# Recognition of an acidic loop and helix by an antibody Fv

A surface rich in carboxylates, amides and exposed backbone is difficult to bind, because each polar group taken out of water needs a new partner. The target, an Lsr2 dimerization domain-containing protein from bacteria, posed this problem across a loop and a neighbouring helix. The structures and binding effects described here, however plausible, were only predicted and never measured.

Target sequence: MAQKVQTILVSDLTGNELGADGRTVTFGFLGVDYEIDLSQTEADEFADTIQKYVNAARRIGGRRRAGSGGSAPRDPSHTKAIKSWLDDQGIDYPKRGRLPQDLIDQWETAHKA

Starting Fv: VH: EVQLQQSGPELVKPGASVKMSCKASGYTSTRHNIHWVKQKPGQGLEWIGYINPAFGYIKYNEKFKGKATLTSDKSSSTAYMELSSLASEDSAVYYCARENRQGLLEYWGQGTLVTVSA VL: NIMMTQSPSSLAVSAGEKVTMSCKSSQSVKSPFFKIDYLAWYQQKPGQSPKLLIYWASTRASGVPDRFTGSGSGTDFTLTISSVQAEDLAVYYCHQNRISTTFGGGTKLEIK

Predicted complex (target, then binder):
């Protein structure tokens, strides 16, 4: 006997239960990637709201970069290398917890092959 | 089956307020938009706004801001509308309606008649 | 806001005749992203609450007879009843939910 699991989307904006018109919309803002569940009409309203900025913006190569939650895998030796380089540069960073993505981005830019 | 039961008719004086209710029953969740629609006698339908009981999110027709106040009680599956500063032009039948999953007004209450006596 | 204009305001026909009524919006009700028209038709029989007939311009709601046909796109829409029945006596409203929500003024259908 097979089991069937059915997921029903709920609007993150209103709490409205969504049917076939539910959409997960992804976007980036200030270097952080987000996703939001919206109805079709809510997605259209969101698109209307941001369209002037999309029209004026430069599209960057490839795709937009992953946000803090979708950052590169956490390798302890990789993190140690980044912290060592930051120390060499005299750049302050949190000694506990996750490195800020902007500091990781600085390291990646400096170490591009 | 989804049913929307509205409160009974109201006879009110000019300048007063009235609060009417719309109770959902059947197999419904509290996560559906509830709309309110005005119909003056012999006239068409006019949208007032909606509320979603899940987060209390409200959207009004600008014409009805200050006139109508939408609230809800999630535990009783009931939406409310209060009309303030009643005048003769507020005499109408007021419907509540719930969206289906395509965002259309599939389920309607029976209407609440409001009569503002001069 | 999007204004919705219906015509004619009323008409009378004999049972079995074809009826066409018009709905025009002041601006497009089509999603630029999803390409659907946010246009619906509601039927209100005397003494009753409105009933959803057609949504997305041309999709019949569940249980609606196929004599009811919606057509059009963008700003110009038509409801057609191919062979009018006595029970079709009602006021028919168009409705948009692309930007906020707006009903048309209605078309009253009478059966001679």

Numbering is sequential along each chain. Antibody residues are marked heavy or light, and all others belong to the target.

At the outset, the heavy chain held the target loop around Leu13 to Gly19, while the light chain met the helix from Gln40 to Asp48. Each candidate was made from, and compared with, the best design so far, called the reference.

## Heavy N33H and light F34S

The variant with heavy N33H and light F34S behaved in the model as a severely compromised binder. Heavy Asn33 had made a backbone hydrogen bond to Asn16, and light Phe34 had covered Arg23, Gln40, Ala43 and Asp44. The candidate could not be placed reliably, so neither substitution could be singled out.

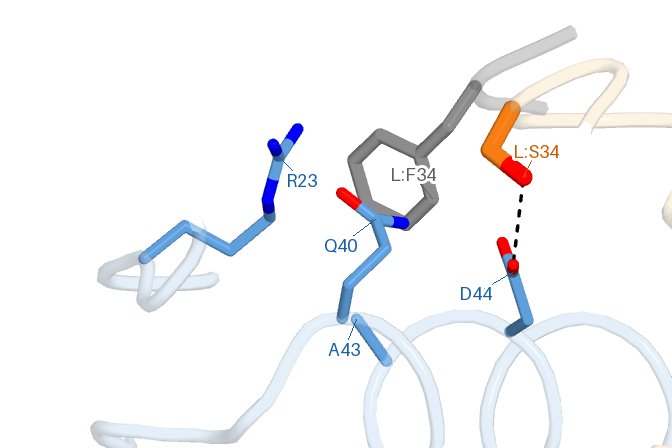
Light F34S beside target Arg23, Gln40, Ala43 and Asp44, with the old side chain gray, the new one orange and target residues blue. Here and below, any dashes link polar atoms that lie close in one sampled model; the text counts only contacts that most of the models share.

## Heavy R101K and light Y38R

With heavy R101K and light Y38R, the interface was predicted to bind better. Light Tyr38 had contacted Thr41 and hydrogen-bonded to Asp44, whereas the arginine formed a salt bridge with Asp21 and hydrogen bonds to Gln40 and Thr41. Heavy Lys101 gave up its predecessor's salt bridge to Glu17, and its backbone bonded to Ala20 and Asp21 instead of Gly19. Elsewhere, heavy Glu99 gained a hydrogen bond to Asn16, and light Arg98 lost its pairing with Asp48.

A guanidinium group, with its charge and several donors, plausibly suited the polar cluster around Asp21, although its share of the gain was not isolated. Both substitutions were carried forward.

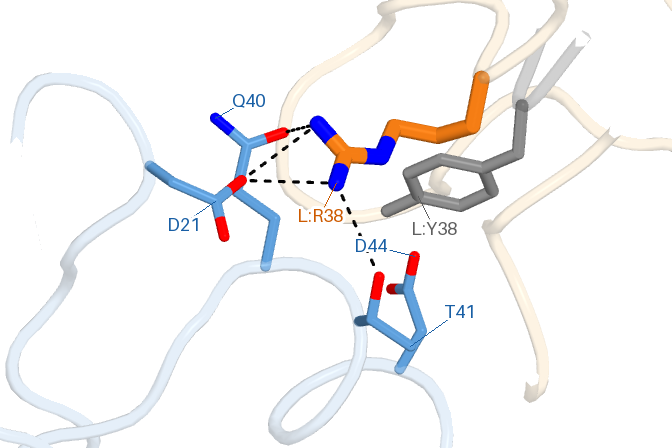
Light Y38R with target Asp21, Gln40, Thr41 and Asp44.

## Heavy N52T and light F34T

The model indicated that heavy N52T with light F34T weakened the interface. Heavy Thr52 still lay against the loop but lacked the asparagine's hydrogen bond to Asn16, and heavy Glu99 lost its own bond to that residue. Light Thr34 kept Gln40 but left Arg23 and Ala43. Poorer bonding of Asn16 may have contributed, and the reference stood.

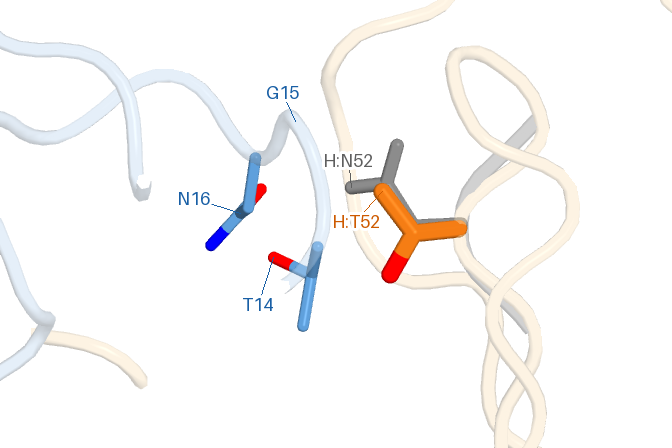
Heavy N52T with target Thr14, Gly15 and Asn16.

## Heavy F55Y and heavy E99N

The heavy F55Y and E99N variant was predicted to be a much poorer binder, and its placement was uncertain. Heavy Phe55 had rested on Leu13, Thr14 and Gly15, and heavy Glu99 had reached Asn16. Either the added hydroxyl or the shortened polar side chain might have disturbed this fit.

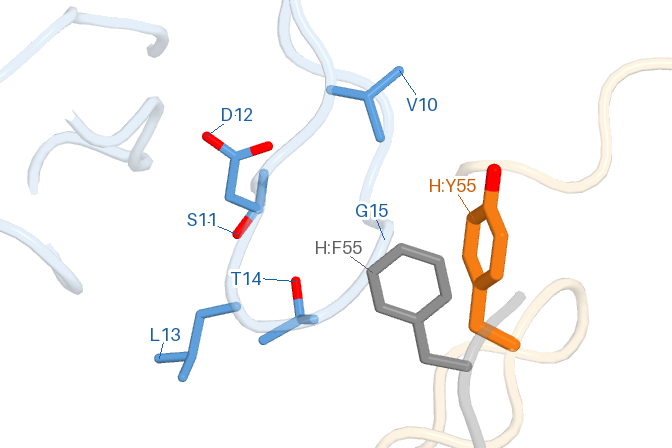
Heavy F55Y, laid onto the reference pose, beside target Val10 to Gly15.

## Heavy F55H and light F33I

For heavy F55H with light F33I, computed binding was far worse, and no dependable structure emerged. The pair removed phenyl rings from both halves of the site, one over Leu13 to Gly15 and the other against Arg23, Asp44 and Ala47. Loss of broad nonpolar cover was a possible cause.

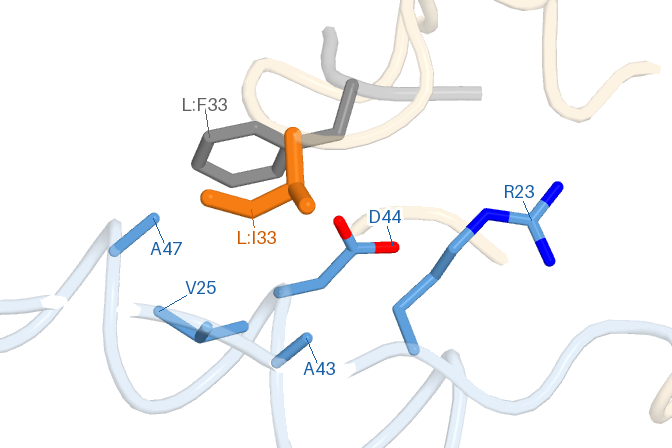
Light F33I with target Arg23, Val25, Ala43, Asp44 and Ala47.

## Heavy N52S and heavy K101P

According to the model, heavy N52S and K101P greatly weakened the interface. The serine retained only Thr14, losing Gly15 and the hydrogen bond to Asn16. The proline merely grazed Gly19, where lysine had bonded to the backbone of Ala20 and Asp21. Heavy Asn33 also released Asn16, and new loop contacts from heavy Arg31 and His32 did not compensate. Serine's short reach and proline's missing backbone NH could both have mattered.

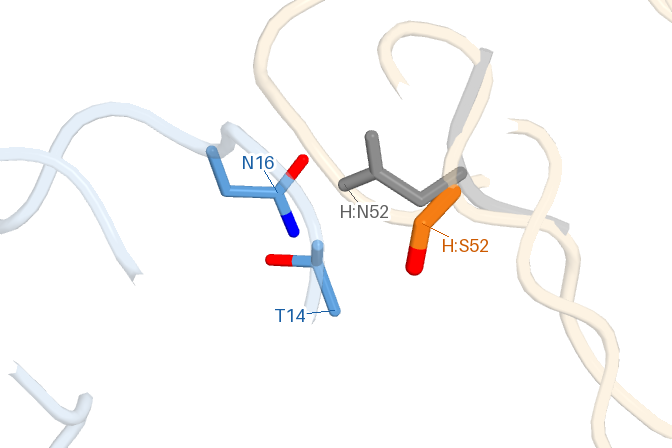
Heavy N52S near target Thr14 and Asn16, with the old binder laid onto the new pose.

## Heavy Y50I and heavy E99P

The candidate bearing heavy Y50I and E99P was modelled as a badly impaired binder with no trustworthy pose. Heavy Tyr50 had only brushed Thr14 and Glu42, while heavy Glu99 had bonded to Asn16. Proline could not supply that side-chain bond, and either substitution might also have reshaped the antibody's loops.

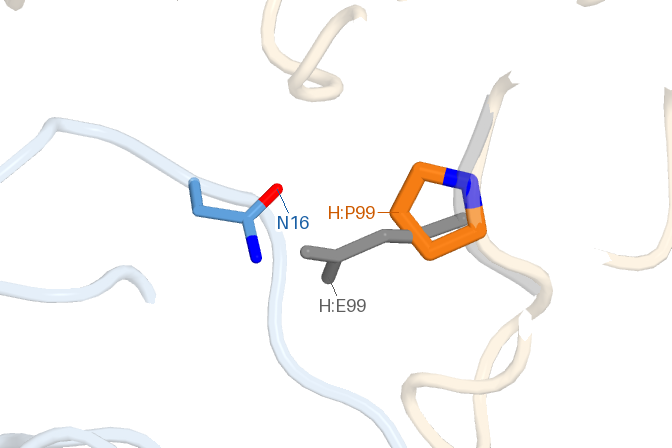
Heavy E99P, laid onto the reference pose, near target Asn16.

## Light P32V and light F34N

With light P32V and F34N, the interface was expected to bind better. Light Pro32 had scarcely met Asp44, but valine made a backbone hydrogen bond to it, probably because replacing proline supplied an NH for the carboxylate. Light Asn34 kept only marginal contact with Arg23 and Gln40, yet neighbouring light Phe33 extended its packing to Val25 and Ala43. Light Ser31 gained a hydrogen bond to Gln40 as light Arg38 lost one.

The light-chain loop thus appeared to settle differently on the helix, with one phenyl ring sufficing. This candidate became the reference.

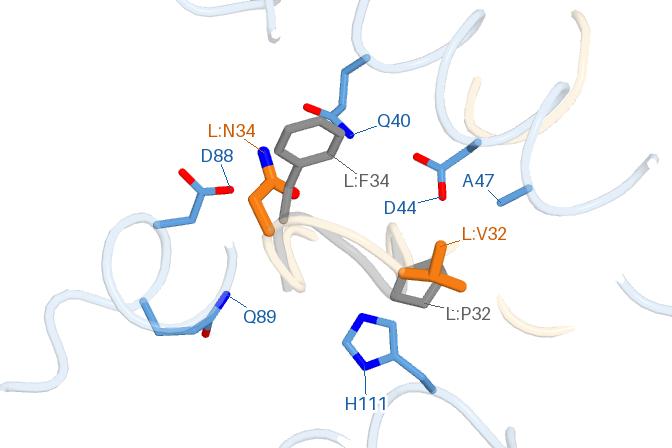
Light P32V and F34N near target Gln40, Asp44 and Ala47, with the old binder laid onto the new pose.

## Light F33T and light R98G

The calculations showed light F33T with R98G sharply weakening the interface and leaving its geometry unresolved. Light Phe33 had spanned Arg23, Val25, Ala43, Asp44 and Ala47, and light Arg98 had formed a salt bridge with Asp44. The small replacements presumably supplied neither the cover nor the charge.

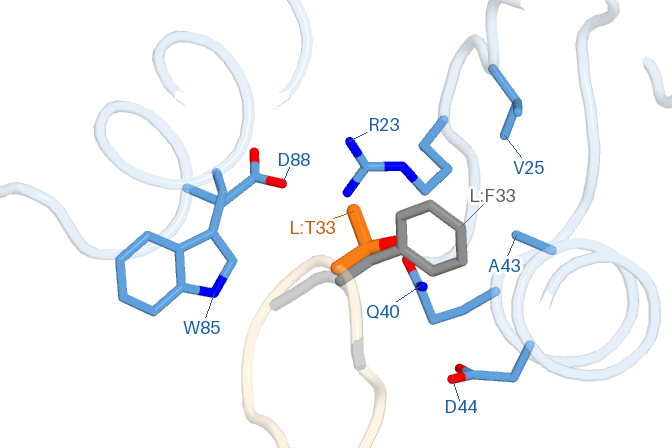
Light F33T, laid onto the reference pose, near target Arg23, Val25, Ala43 and Asp44.

## Heavy R31K and heavy E99H

The heavy R31K and E99H variant was predicted to bind about as well as the reference, which was retained. Heavy Lys31 preserved the backbone bond to Glu17, and heavy His99 both hydrogen-bonded to Asn16 and packed against it. Heavy Asn52 lost Asn16 and heavy Ala54 lost Gly15, but heavy Lys101 regained backbone bonds to Ala20 and Asp21. These changes seemed to balance.

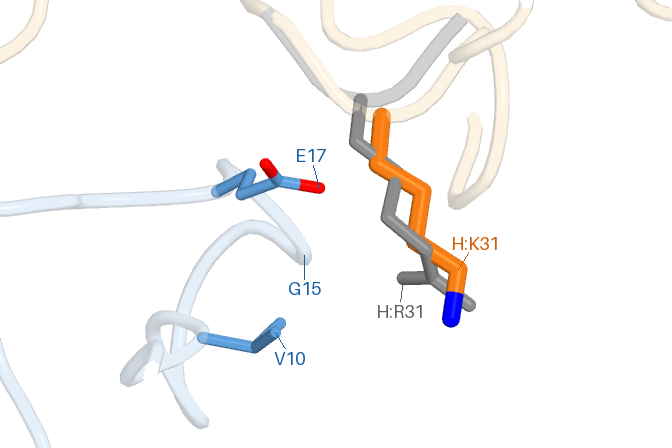
Heavy R31K with target Val10, Gly15 and Glu17.

## Heavy N33M and light S31Y

For heavy N33M with light S31Y, predicted binding fell steeply. Heavy Asn33 had sat against Asn16, and light Ser31 had hydrogen-bonded to Gln40 and Asp44. Larger side chains may have crowded these close polar contacts, though there was no reliable pose to confirm it.

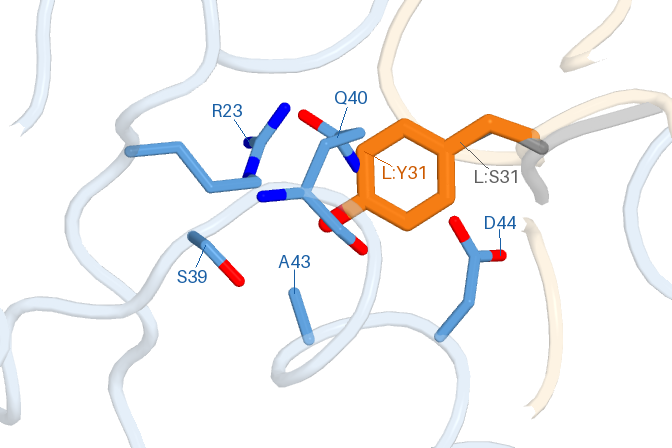
Light S31Y, laid onto the reference pose, near target Gln40, Ala43 and Asp44.

## Light R38K and light S100L

In the model, light R38K and S100L weakened the interface. The lysine kept the Asp21 salt bridge and Gln40 contact but lost arginine's hydrogen bond to Thr41. The leucine preserved serine's backbone bond to Glu45, although heavy Lys59 lost its salt bridge there. Charge alone may not have replaced arginine, but the leucine could equally have been responsible.

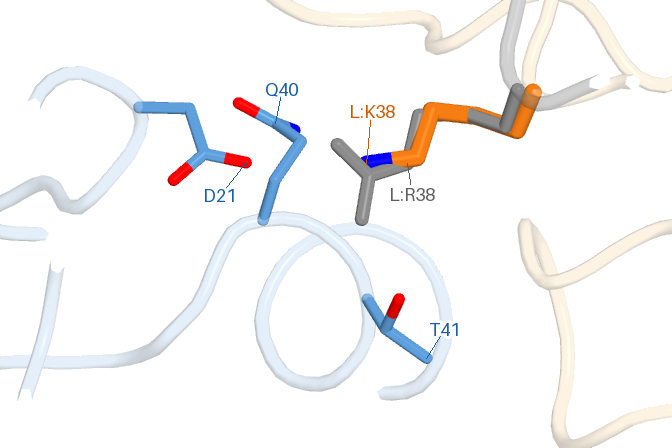
Light R38K with target Asp21, Gln40 and Thr41.

## Light N34R and light I99K

The light N34R and I99K variant emerged from the calculations as a poorer binder. The arginine gained a hydrogen bond to the Ala20 backbone. Light Ile99, however, had packed along Asp44, Glu45 and Asp48, whereas lysine only skimmed the helix, and light Arg98 switched from Asp44 to Asp48. Added positive charge apparently did not offset lost packing, even on an acidic surface.

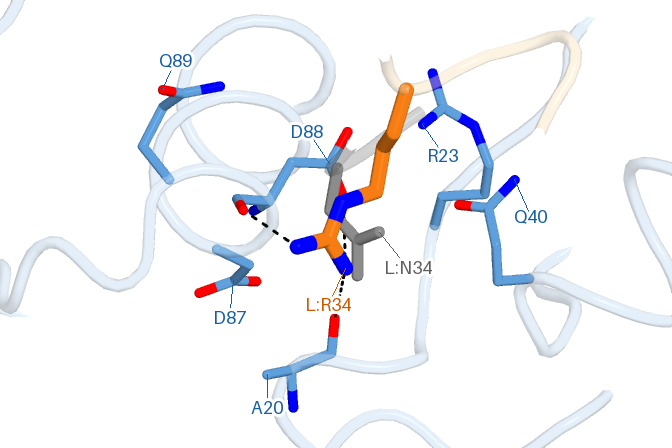
Light N34R with target Ala20, Arg23 and Gln40.

## Light F33M and light N34D

With light F33M and N34D, the interface was computed to bind worse. The aspartate turned a marginal contact with Arg23 into a salt bridge, but methionine covered only Arg23 and Ala43, leaving Val25, Asp44 and Ala47. Light Arg38 also exchanged its Thr41 bond for one to Gln40. The flexible chain was probably a poor replacement for a flat ring.

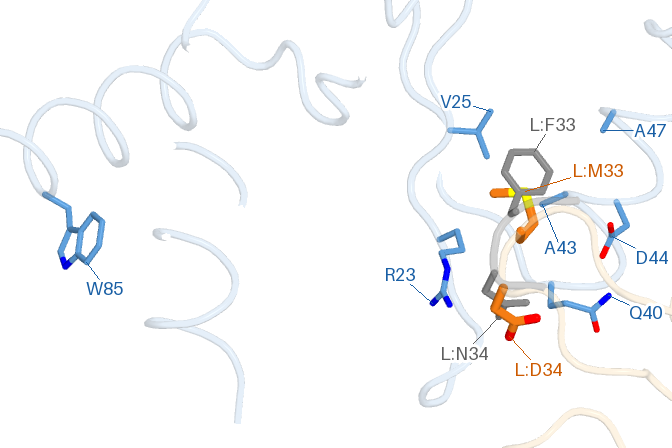
Light F33M and N34D with target Arg23, Val25, Ala43, Asp44 and Ala47.

## Heavy E99Q and light N34L

The model had heavy E99Q with light N34L weakening the interface drastically. The leucine gained packing on Asp21 and Gln40, but the glutamine hardly reached Asn16, and heavy Asn52 turned from Asn16 to the Thr14 backbone. Unlike in the heavy E99H candidate, Asn16 lost both of these hydrogen-bond partners, which may explain the different outcome.

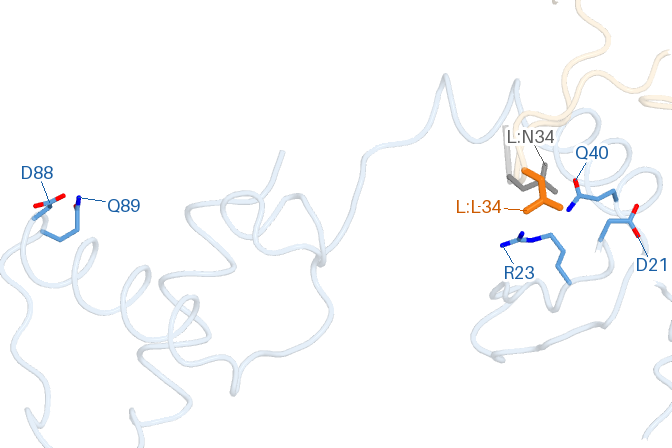
Light N34L with target Asp21, Arg23 and Gln40.

## Heavy A54D and heavy Y57Q

The heavy A54D and Y57Q variant was predicted to be a far weaker binder. Alanine had fitted against Gly15 and tyrosine against Leu13 and Thr14, while their replacements made only glancing contacts, and the bonds around Asn16 were rearranged. Lost packing and an extra carboxylate near an acidic loop were both plausible penalties.

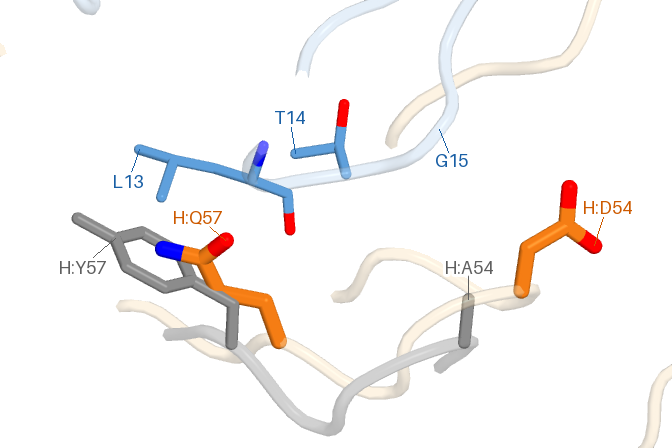
Heavy A54D and Y57Q with target Leu13, Thr14 and Gly15.

## Heavy F55I and light S31Y

For heavy F55I with light S31Y, modelled binding was far worse, with no credible placement. The substitutions removed the ring over Leu13 to Gly15 and the small side chain bonded to Gln40 and Asp44. Both positions had figured in earlier losses, always with a second substitution, so their effects remained inseparable.

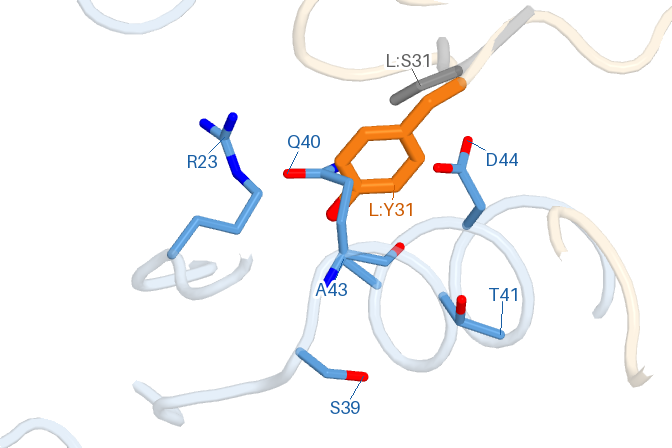
Light S31Y, laid onto the reference pose, near target Gln40, Thr41, Ala43 and Asp44.

## What the target asked of a binder

The best design combined heavy R101K with light P32V, F34N and Y38R. It was predicted to bind far better than the starting Fv, and its interface was modelled with confidence.

Final Fv: VH: EVQLQQSGPELVKPGASVKMSCKASGYTSTRHNIHWVKQKPGQGLEWIGYINPAFGYIKYNEKFKGKATLTSDKSSSTAYMELSSLASEDSAVYYCARENKQGLLEYWGQGTLVTVSA VL: NIMMTQSPSSLAVSAGEKVTMSCKSSQSVKSVFNKIDRLAWYQQKPGQSPKLLIYWASTRASGVPDRFTGSGSGTDFTLTISSVQAEDLAVYYCHQNRISTTFGGGTKLEIK

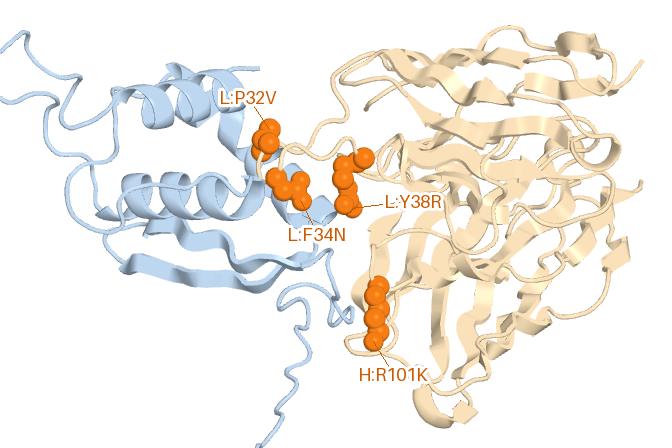
The final complex, with the target pale blue, the binder pale orange and side chains that differ from the start as orange spheres.

Because substitutions came in pairs, preferences at single positions remained inferences. On the target loop, the predictions favored aromatic cover from heavy Phe55 and Tyr57, with small heavy Ala54 against Gly15. They also favored hydrogen-bond partners around Asn16, supplied by heavy Asn33, Asn52 and Glu99, with histidine tolerated at the last. Heavy positions 31 and 101 bonded through the backbone and accommodated arginine or lysine.

On the helix side, the predictions favored light Arg38 bridging Asp21 and Thr41, a small donor at light position 31, and a free backbone NH at light position 32. Light Phe33 and Ile99 provided packing, while light Arg98 and heavy Lys59 paired with Asp44 and Glu45. Light position 34 did not need a ring when asparagine there accompanied light Val32.

The predictions disfavored candidates that replaced heavy Phe55 or light Phe33, enlarged light Ser31 or heavy Asn33, put proline at heavy position 99 or 101, stripped Asn16 of its partners, or gained charge at the expense of close packing.